Mutational analysis of a nanobody against a ribosomal subunit interface protein

Target, the ribosomal subunit interface protein of Candidatus Doudnabacteria: MNITIKTTNFKLTNAIREYVENKLKSLYRHSGKLQIARIELEFLETKHTGEKYRAEATVDAPHAVYRAESTMTDLYASIDTLIPKIVTQIEKNKEKSVSKNRKAQRELKAQQ

Starting nanobody, numbered sequentially along the chain: EVQLVESGGGLVQAGGSLRLSCVASGILISRNTMAWYRQPPGNERDWVATIGRNYIAYADSVKGRFTVSRDNAKNTLYLQMNSLEPEDTATYYCWDVDKLIWGQGTLVTVSS

The predicted pose of the binder on its target:
């Protein structure tokens, strides 16, 4: 699975990158059909809401795109709460996705 | 095999307290990020609290009333719920964020 991480208003450290990659690795073990994960992390500060971190994941699979967003006061909590939201979407489409993915993967291998 | 078994739910009057337990087997909760979710009747699962290796986070709706903790020796995750209100009525689920495993849930009913 190809993972890209974009941060806004704060620095992407090695610790943050490793944390995100480890969480997505577990997700990939759960569903090996995931292709690309795009992660956006944003530091937000307003007079009314205070300091918060927005985390957004867009995950591509052969026949589906899963998307989740979470905004918490702790960055790691925001990342963690994305995972069950994505899992819920994958499980909701599990039987249909499995059938479509088998067919799509055979067709892709036949073209290569 | 990995299992999470919740207990401690029941009927309680508003203003009361309950302590939920989640006993884990096949994993060590001390190494994993663990969370509590709840599903109100007729609604989707909502995040309640997360305990990671270096942080604890709560949903705004439960801050100051709920406390998540774990006992590594007993391999058990806890949720102490105080000042309960009817809106807290839900099935409460334990979630291992790293292994992507849900428990079966324990029902909490808060009467006015």
């Amino acid at each position: 699975m190809n993972i890209t991480i974009k941060t806004t208003n704060f620095k992407l450290t090695n610790a943050i990158r490793e944390y995100v990659e480890n969480k997505l690795k577990s997700l990939y073990r759960h569903s090996g059909k995931l292709q690309i994960a795009r992660i956006e992390l944003e530091f937000l500060e307003t007079k009314h809401t205070g300091e918060k971190y927005r985390a957004e994941a867009t995950v591509d699979a052969p026949h589906a795109v899963y998307r989740a967003e979470s905004t918490m006061t702790d960055l790691y909590a925001s990342i963690d709460t994305l995972i069950p939201k994505i899992v819920t979407q994958i499980e909701k489409n599990k039987e249909k996705s499995v059938s479509k993915n088998r067919k799509a993967q055979r067709e892709l291998k036949a073209q290569q | 095999e990995v299992q999470l078994v919740e207990s401690g739910g029941g009927l309680v009057q508003a203003g009361g307290s309950l302590r939920l337990s989640c006993v884990a087997s096949g994993i060590l909760i001390s190494r994993n990020t663990m969370a509590w979710y709840r599903q109100p009747p007729g609604n989707e699962r909502d995040w309640v609290a997360t305990i990671g290796r270096n942080y604890i986070a709560y949903a705004d709706s439960v801050k100051g009333r709920f406390t998540v903790s774990r006992d590594n020796a007993k391999n058990t995750l806890y949720l102490q719920m105080n000042s309960l209100e009817p809106e807290d009525t839900a099935t409460y689920y334990c979630w291992d964020v790293d292994k992507l495993i849900w428990g079966q849930g324990t029902l909490v009913t808060v009467s006015s």

All structures and binding changes described here were computational predictions, not laboratory measurements.

Mutant 1. Y55F+D98N was predicted to be strongly damaging. In the starting nanobody, the first template, Y55 of CDR2 lay against target D74, Y76, A77 and D80 and hydrogen-bonded to D80. D98 of CDR3 formed a salt bridge with target K23 and a backbone hydrogen bond with target S26. The mutations removed a hydroxyl and a negative charge together, and no reliable binding pose was obtained.

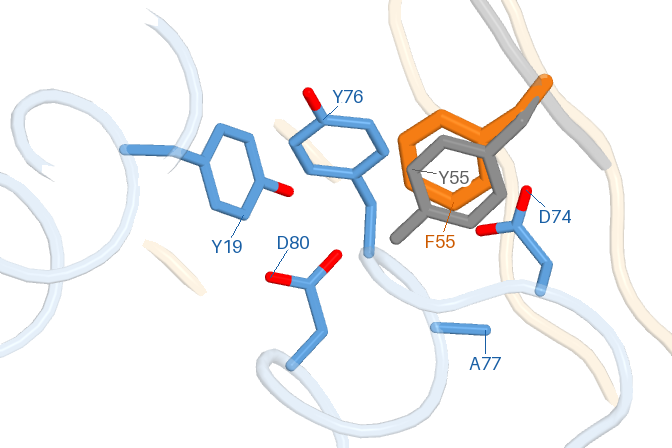
Y55F overlaid on the template pose near target Y19, D74, Y76, A77 and D80, with the old side chain in gray, the new one in orange and target residues in blue. Throughout, dashed lines are the polar contacts of just the one model drawn; the text follows the consensus of the predictions, so the two can differ.

Mutant 2. I56P+D98N was also predicted to be strongly damaging, and the nanobody could not be placed with confidence. I56 in CDR2 had made no consistent target contact. Loss of the charge pairing D98 with target K23 was a plausible cause, although proline could also have distorted the backbone beside Y55.

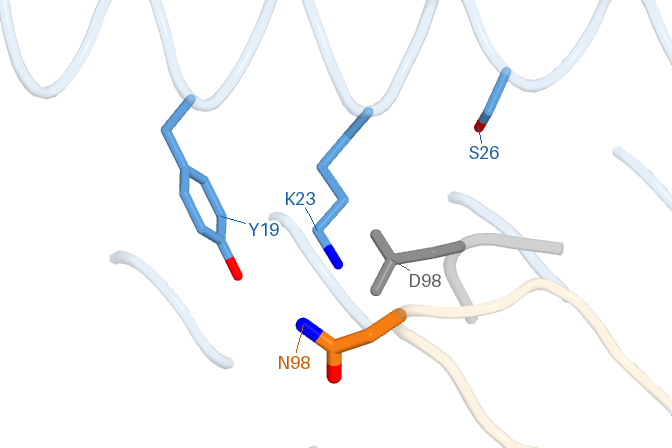
D98N near target Y19, K23 and S26.

Mutant 3. For Y55S+D98L, the prediction was severe damage, with no dependable pose. Serine lacked the ring that covered target Y76 and A77 and was probably too short to reach target D80, while leucine could not form a salt bridge with target K23. The effects could not be separated.

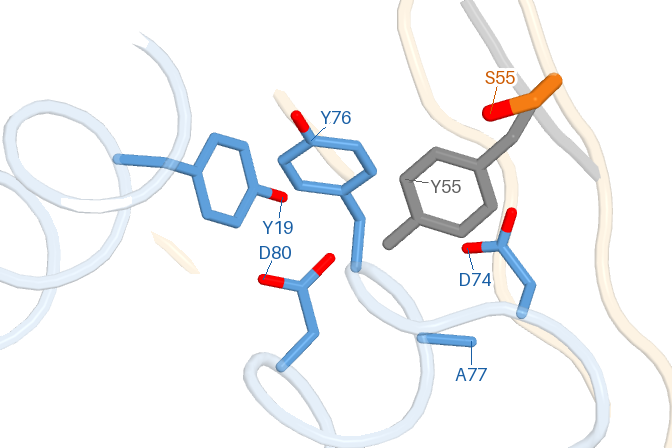
Y55S overlaid on the template pose near target Y19, D74, Y76, A77 and D80.

Mutant 4. R53P was predicted to be advantageous and became the template. Neither arginine nor proline at this CDR2 position touched the target consistently, but framework residue W47 gained packing against target A77. Proline may have stiffened the loop in a useful shape, although the contacts did not establish this.

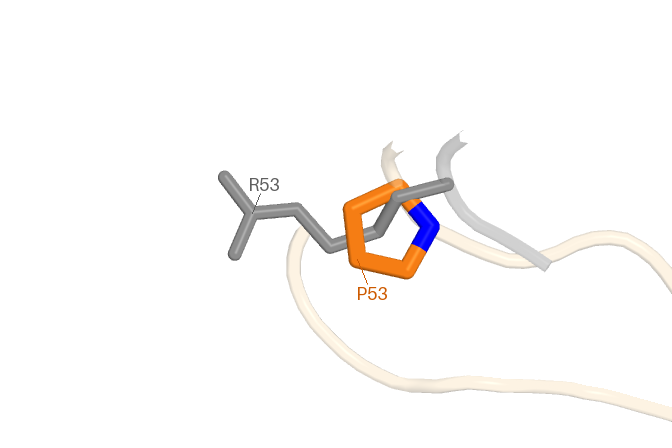
R53P, with no target residue close enough to be drawn.

Mutant 5. T33S+W95L was predicted to be advantageous, and both mutations were carried forward. In CDR1, T33 had hydrogen-bonded to target K23, whereas S33 bonded to target Y19 and D80. In CDR3, L95 kept the packing that tryptophan had made on target P84. Nanobody L100 gained contact with target I83, while W47 lost target A77 and W102 lost target P84. The smaller side chains may have let the loops settle more closely, but neither was tested alone.

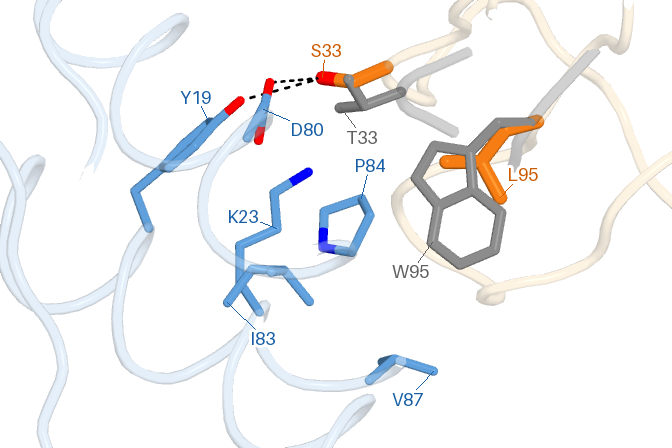
T33S and W95L near target Y19, K23, D80, I83, P84 and V87.

Mutant 6. Y55F alone was predicted to be damaging. Phenylalanine still rested on target Y76 and A77 and added target Y19, but it lost contact with target D74 and D80, including the hydrogen bond to D80. A new bond from nanobody S33 to target K23 did not compensate. Since the two rings differ only by a hydroxyl, the result suggested that donating a hydrogen bond to the D80 carboxylate mattered.

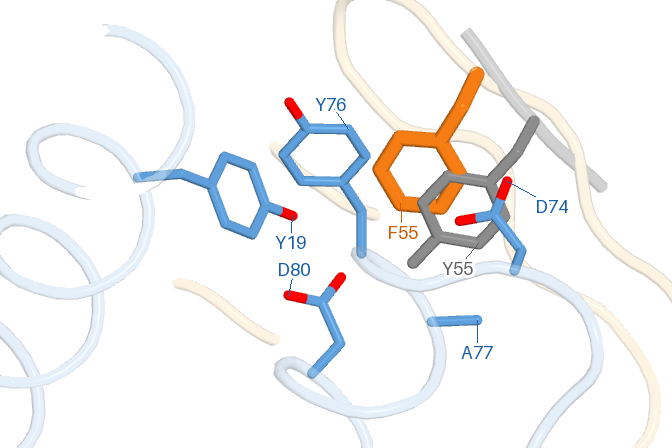
Y55F near target Y19, D74, Y76, A77 and D80.

Mutant 7. K99A was predicted to be tolerated, with essentially no change, and the template kept its lysine. Neither side chain at this CDR3 position engaged the target consistently, which probably explained the indifference. Elsewhere in the nanobody, S33 gained a hydrogen bond to target K23 and L100 lost contact with target S26.

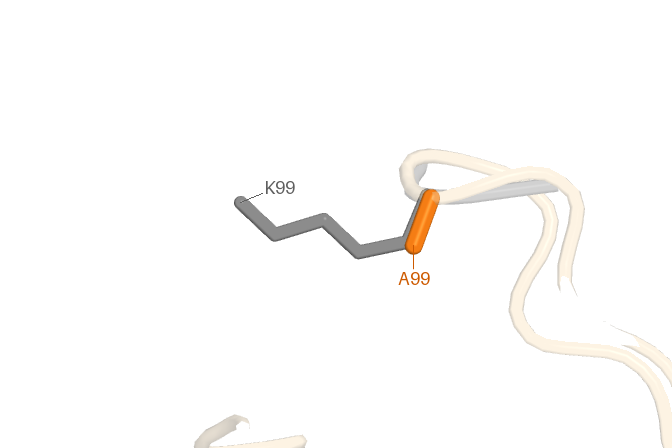
K99A, with no target residue close enough to be drawn.

Mutant 8. With S33F+L100Y, the predicted effect was strongly damaging, and no credible complex emerged. Phenylalanine could not reproduce the hydrogen bonds from S33 to target Y19 and D80. Tyrosine put a broad ring where L100 had fitted against target S26, I83 and V87. Crowding at either site could have been responsible.

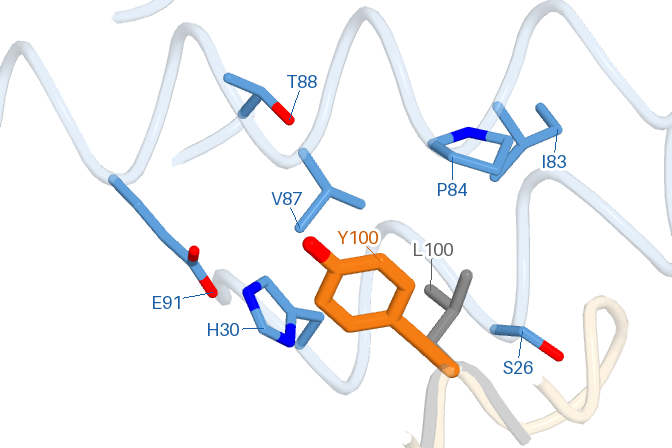
L100Y overlaid on the template pose near target S26, H30, I83, P84, V87, T88 and E91.

Mutant 9. S33D+Y55V was predicted to be highly damaging and left the pose uncertain. Both original nanobody residues had hydrogen-bonded to target D80. Aspartate would have brought a like charge close to that carboxylate, and valine offered neither the hydroxyl nor the ring of Y55. Either change could have disrupted this polar site.

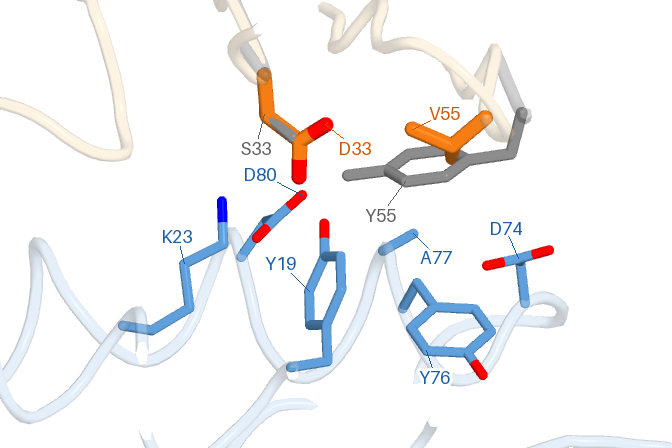
Y55V and S33D overlaid on the template pose near target Y19, K23, D74, Y76, A77 and D80.

Mutant 10. N32D+L100I was predicted to be advantageous and was adopted as the template. Position 32 in CDR1 made no persistent target contact before or after. I100 kept the contacts of leucine with target I83 and V87 and exchanged target S26 for L27 and H30. Nanobody V97 also gained packing on target I83, and S33 a hydrogen bond to target K23. The branching of isoleucine may have suited this largely hydrophobic helical surface better, although a contribution from N32D could not be excluded.

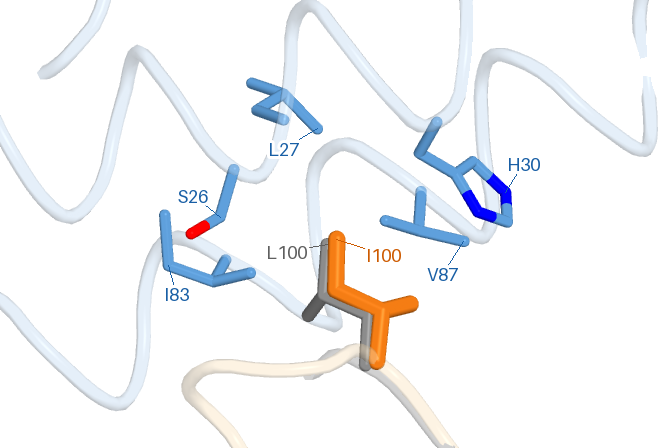
L100I near target S26, L27, H30, I83 and V87.

Mutant 11. Y55F+I100S was predicted to be strongly damaging, and the nanobody adopted a different pose. F55 lay on target A77, D80 and T81, without the hydrogen bond to D80. S100 touched target R29 and H30 and hydrogen-bonded to H30, but the packing on target L27, I83 and V87 was gone. A polar contact appeared to be a poor substitute for that hydrophobic fit, though Y55F had already been unfavorable on an earlier template.

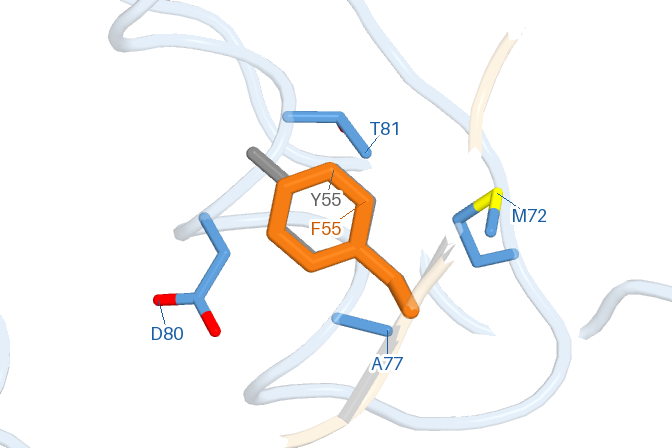
Y55F near target M72, A77, D80 and T81, with the template overlaid on the new pose.

Mutant 12. Severe damage was predicted for Y55S+I100T, which gave no trustworthy pose. Threonine kept the branched shape of I100 but was smaller and more polar, probably a poor match for target L27, I83 and V87. Serine simultaneously removed the ring at position 55, so the loss could not be assigned to one site.

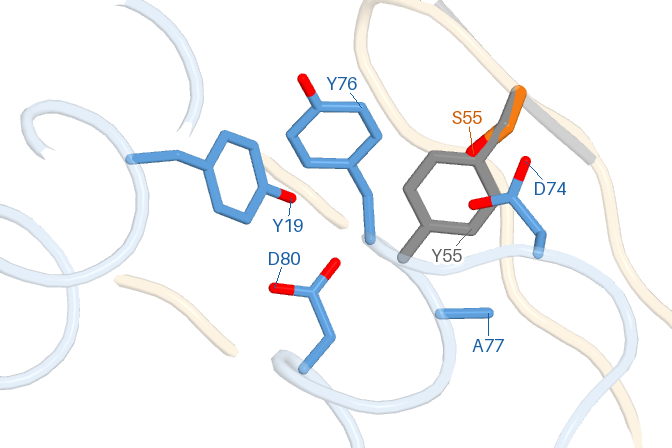
Y55S overlaid on the template pose near target Y19, D74, Y76, A77 and D80.

Mutant 13. S30K+I100G was predicted to be strongly damaging and altered the pose. Nanobody position 30, in CDR1, had no regular target contact with either side chain. G100 only grazed target R29 and H30, leaving the hydrophobic patch once covered by isoleucine. Removal of that side chain was the likelier cause, though it was not isolated.

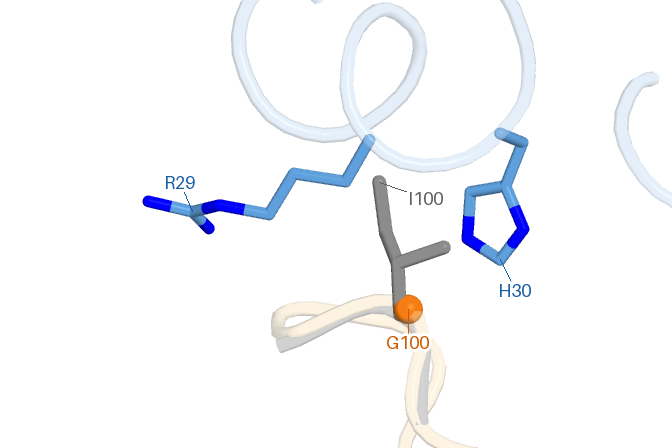
I100G near target R29 and H30, with the template overlaid on the new pose.

Mutant 14. V97L was predicted to be strongly damaging. Valine in CDR3 had packed against target D80 and I83. Leucine kept D80 but touched target P84 instead of I83, and nanobody W47 lost its contact with target T81. The site appeared to have little room for a longer side chain, even a similarly hydrophobic one.

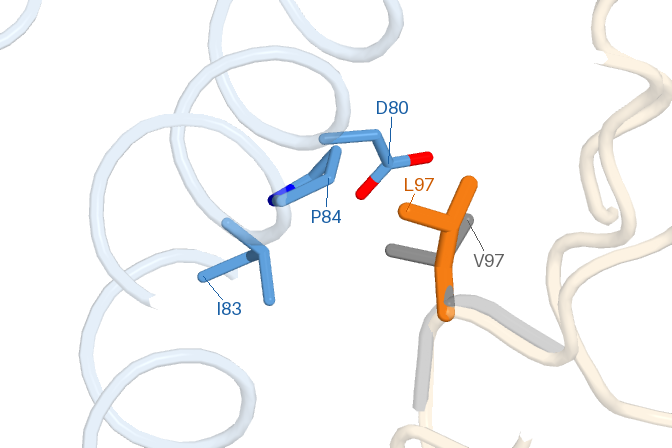
V97L near target D80, I83 and P84.

Mutant 15. On its own, I100Y was predicted to be highly damaging. Tyrosine retained target H30 and V87 and reached target P84, but lost target L27 and I83. The backbone hydrogen bond from nanobody D98 to target S26 also disappeared. The ring probably fitted poorly where isoleucine had sat and displaced the neighboring part of CDR3.

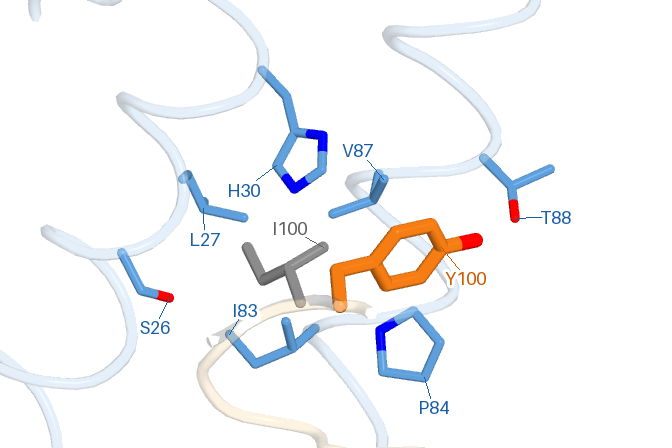
I100Y near target S26, L27, H30, I83, P84, V87 and T88.

Mutant 16. Y55W+L95P was predicted to be strongly damaging, with no well-defined binding pose. Tryptophan was bulkier than Y55 and lacked the hydroxyl that bonded to target D80. Proline replaced the leucine resting on target P84 and may have strained the backbone at the base of CDR3. Their separate effects remained unknown.

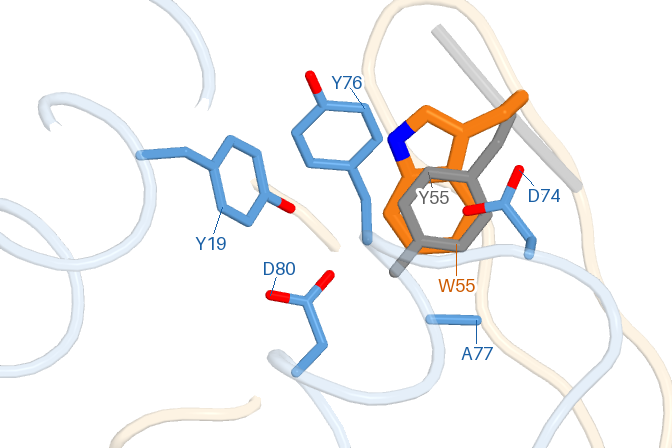
Y55W overlaid on the template pose near target Y19, D74, Y76, A77 and D80.

The best design was mutant 10, which carried N32D+T33S+R53P+W95L+L100I relative to the start. It was predicted to bind far better than the starting nanobody, and its interface was modelled with confidence.

Final sequence: EVQLVESGGGLVQAGGSLRLSCVASGILISRDSMAWYRQPPGNERDWVATIGPNYIAYADSVKGRFTVSRDNAKNTLYLQMNSLEPEDTATYYCLDVDKIIWGQGTLVTVSS

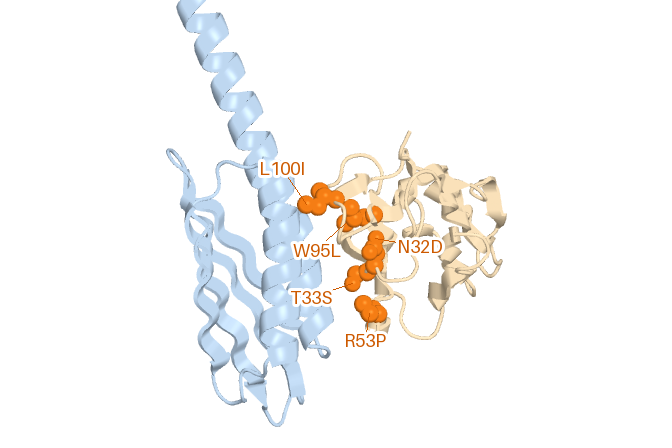
The final complex, with the target in pale blue, the nanobody in pale orange and side chains that differ from the start as orange spheres.

Overall, the predictions favored a binder that combined polar anchors with closely fitted hydrophobic side chains on the target's helices. Target D80 was best served by tyrosine at nanobody position 55, whose ring also covered target D74, Y76 and A77, and by a small hydroxyl residue at 33, where serine also bonded to target Y19 and K23. Aspartate at 98 paired with target K23, and every mutant lacking it fared much worse, although it was never changed alone.

On the hydrophobic side, the predictions favored isoleucine at nanobody position 100 against target L27, H30, I83 and V87, and compact valine at 97 against target D80 and I83. Leucine at 95 sufficed for target P84, while framework Y37 and W47, never varied, covered target P84 and target M72 and T81, respectively. The clearest changes to avoid were removal of the Y55 hydroxyl, lengthening of V97 to leucine and tyrosine at 100. Small or polar residues at 100 and bulky or acidic ones at 33 were also disfavored, but only in combination with other mutations.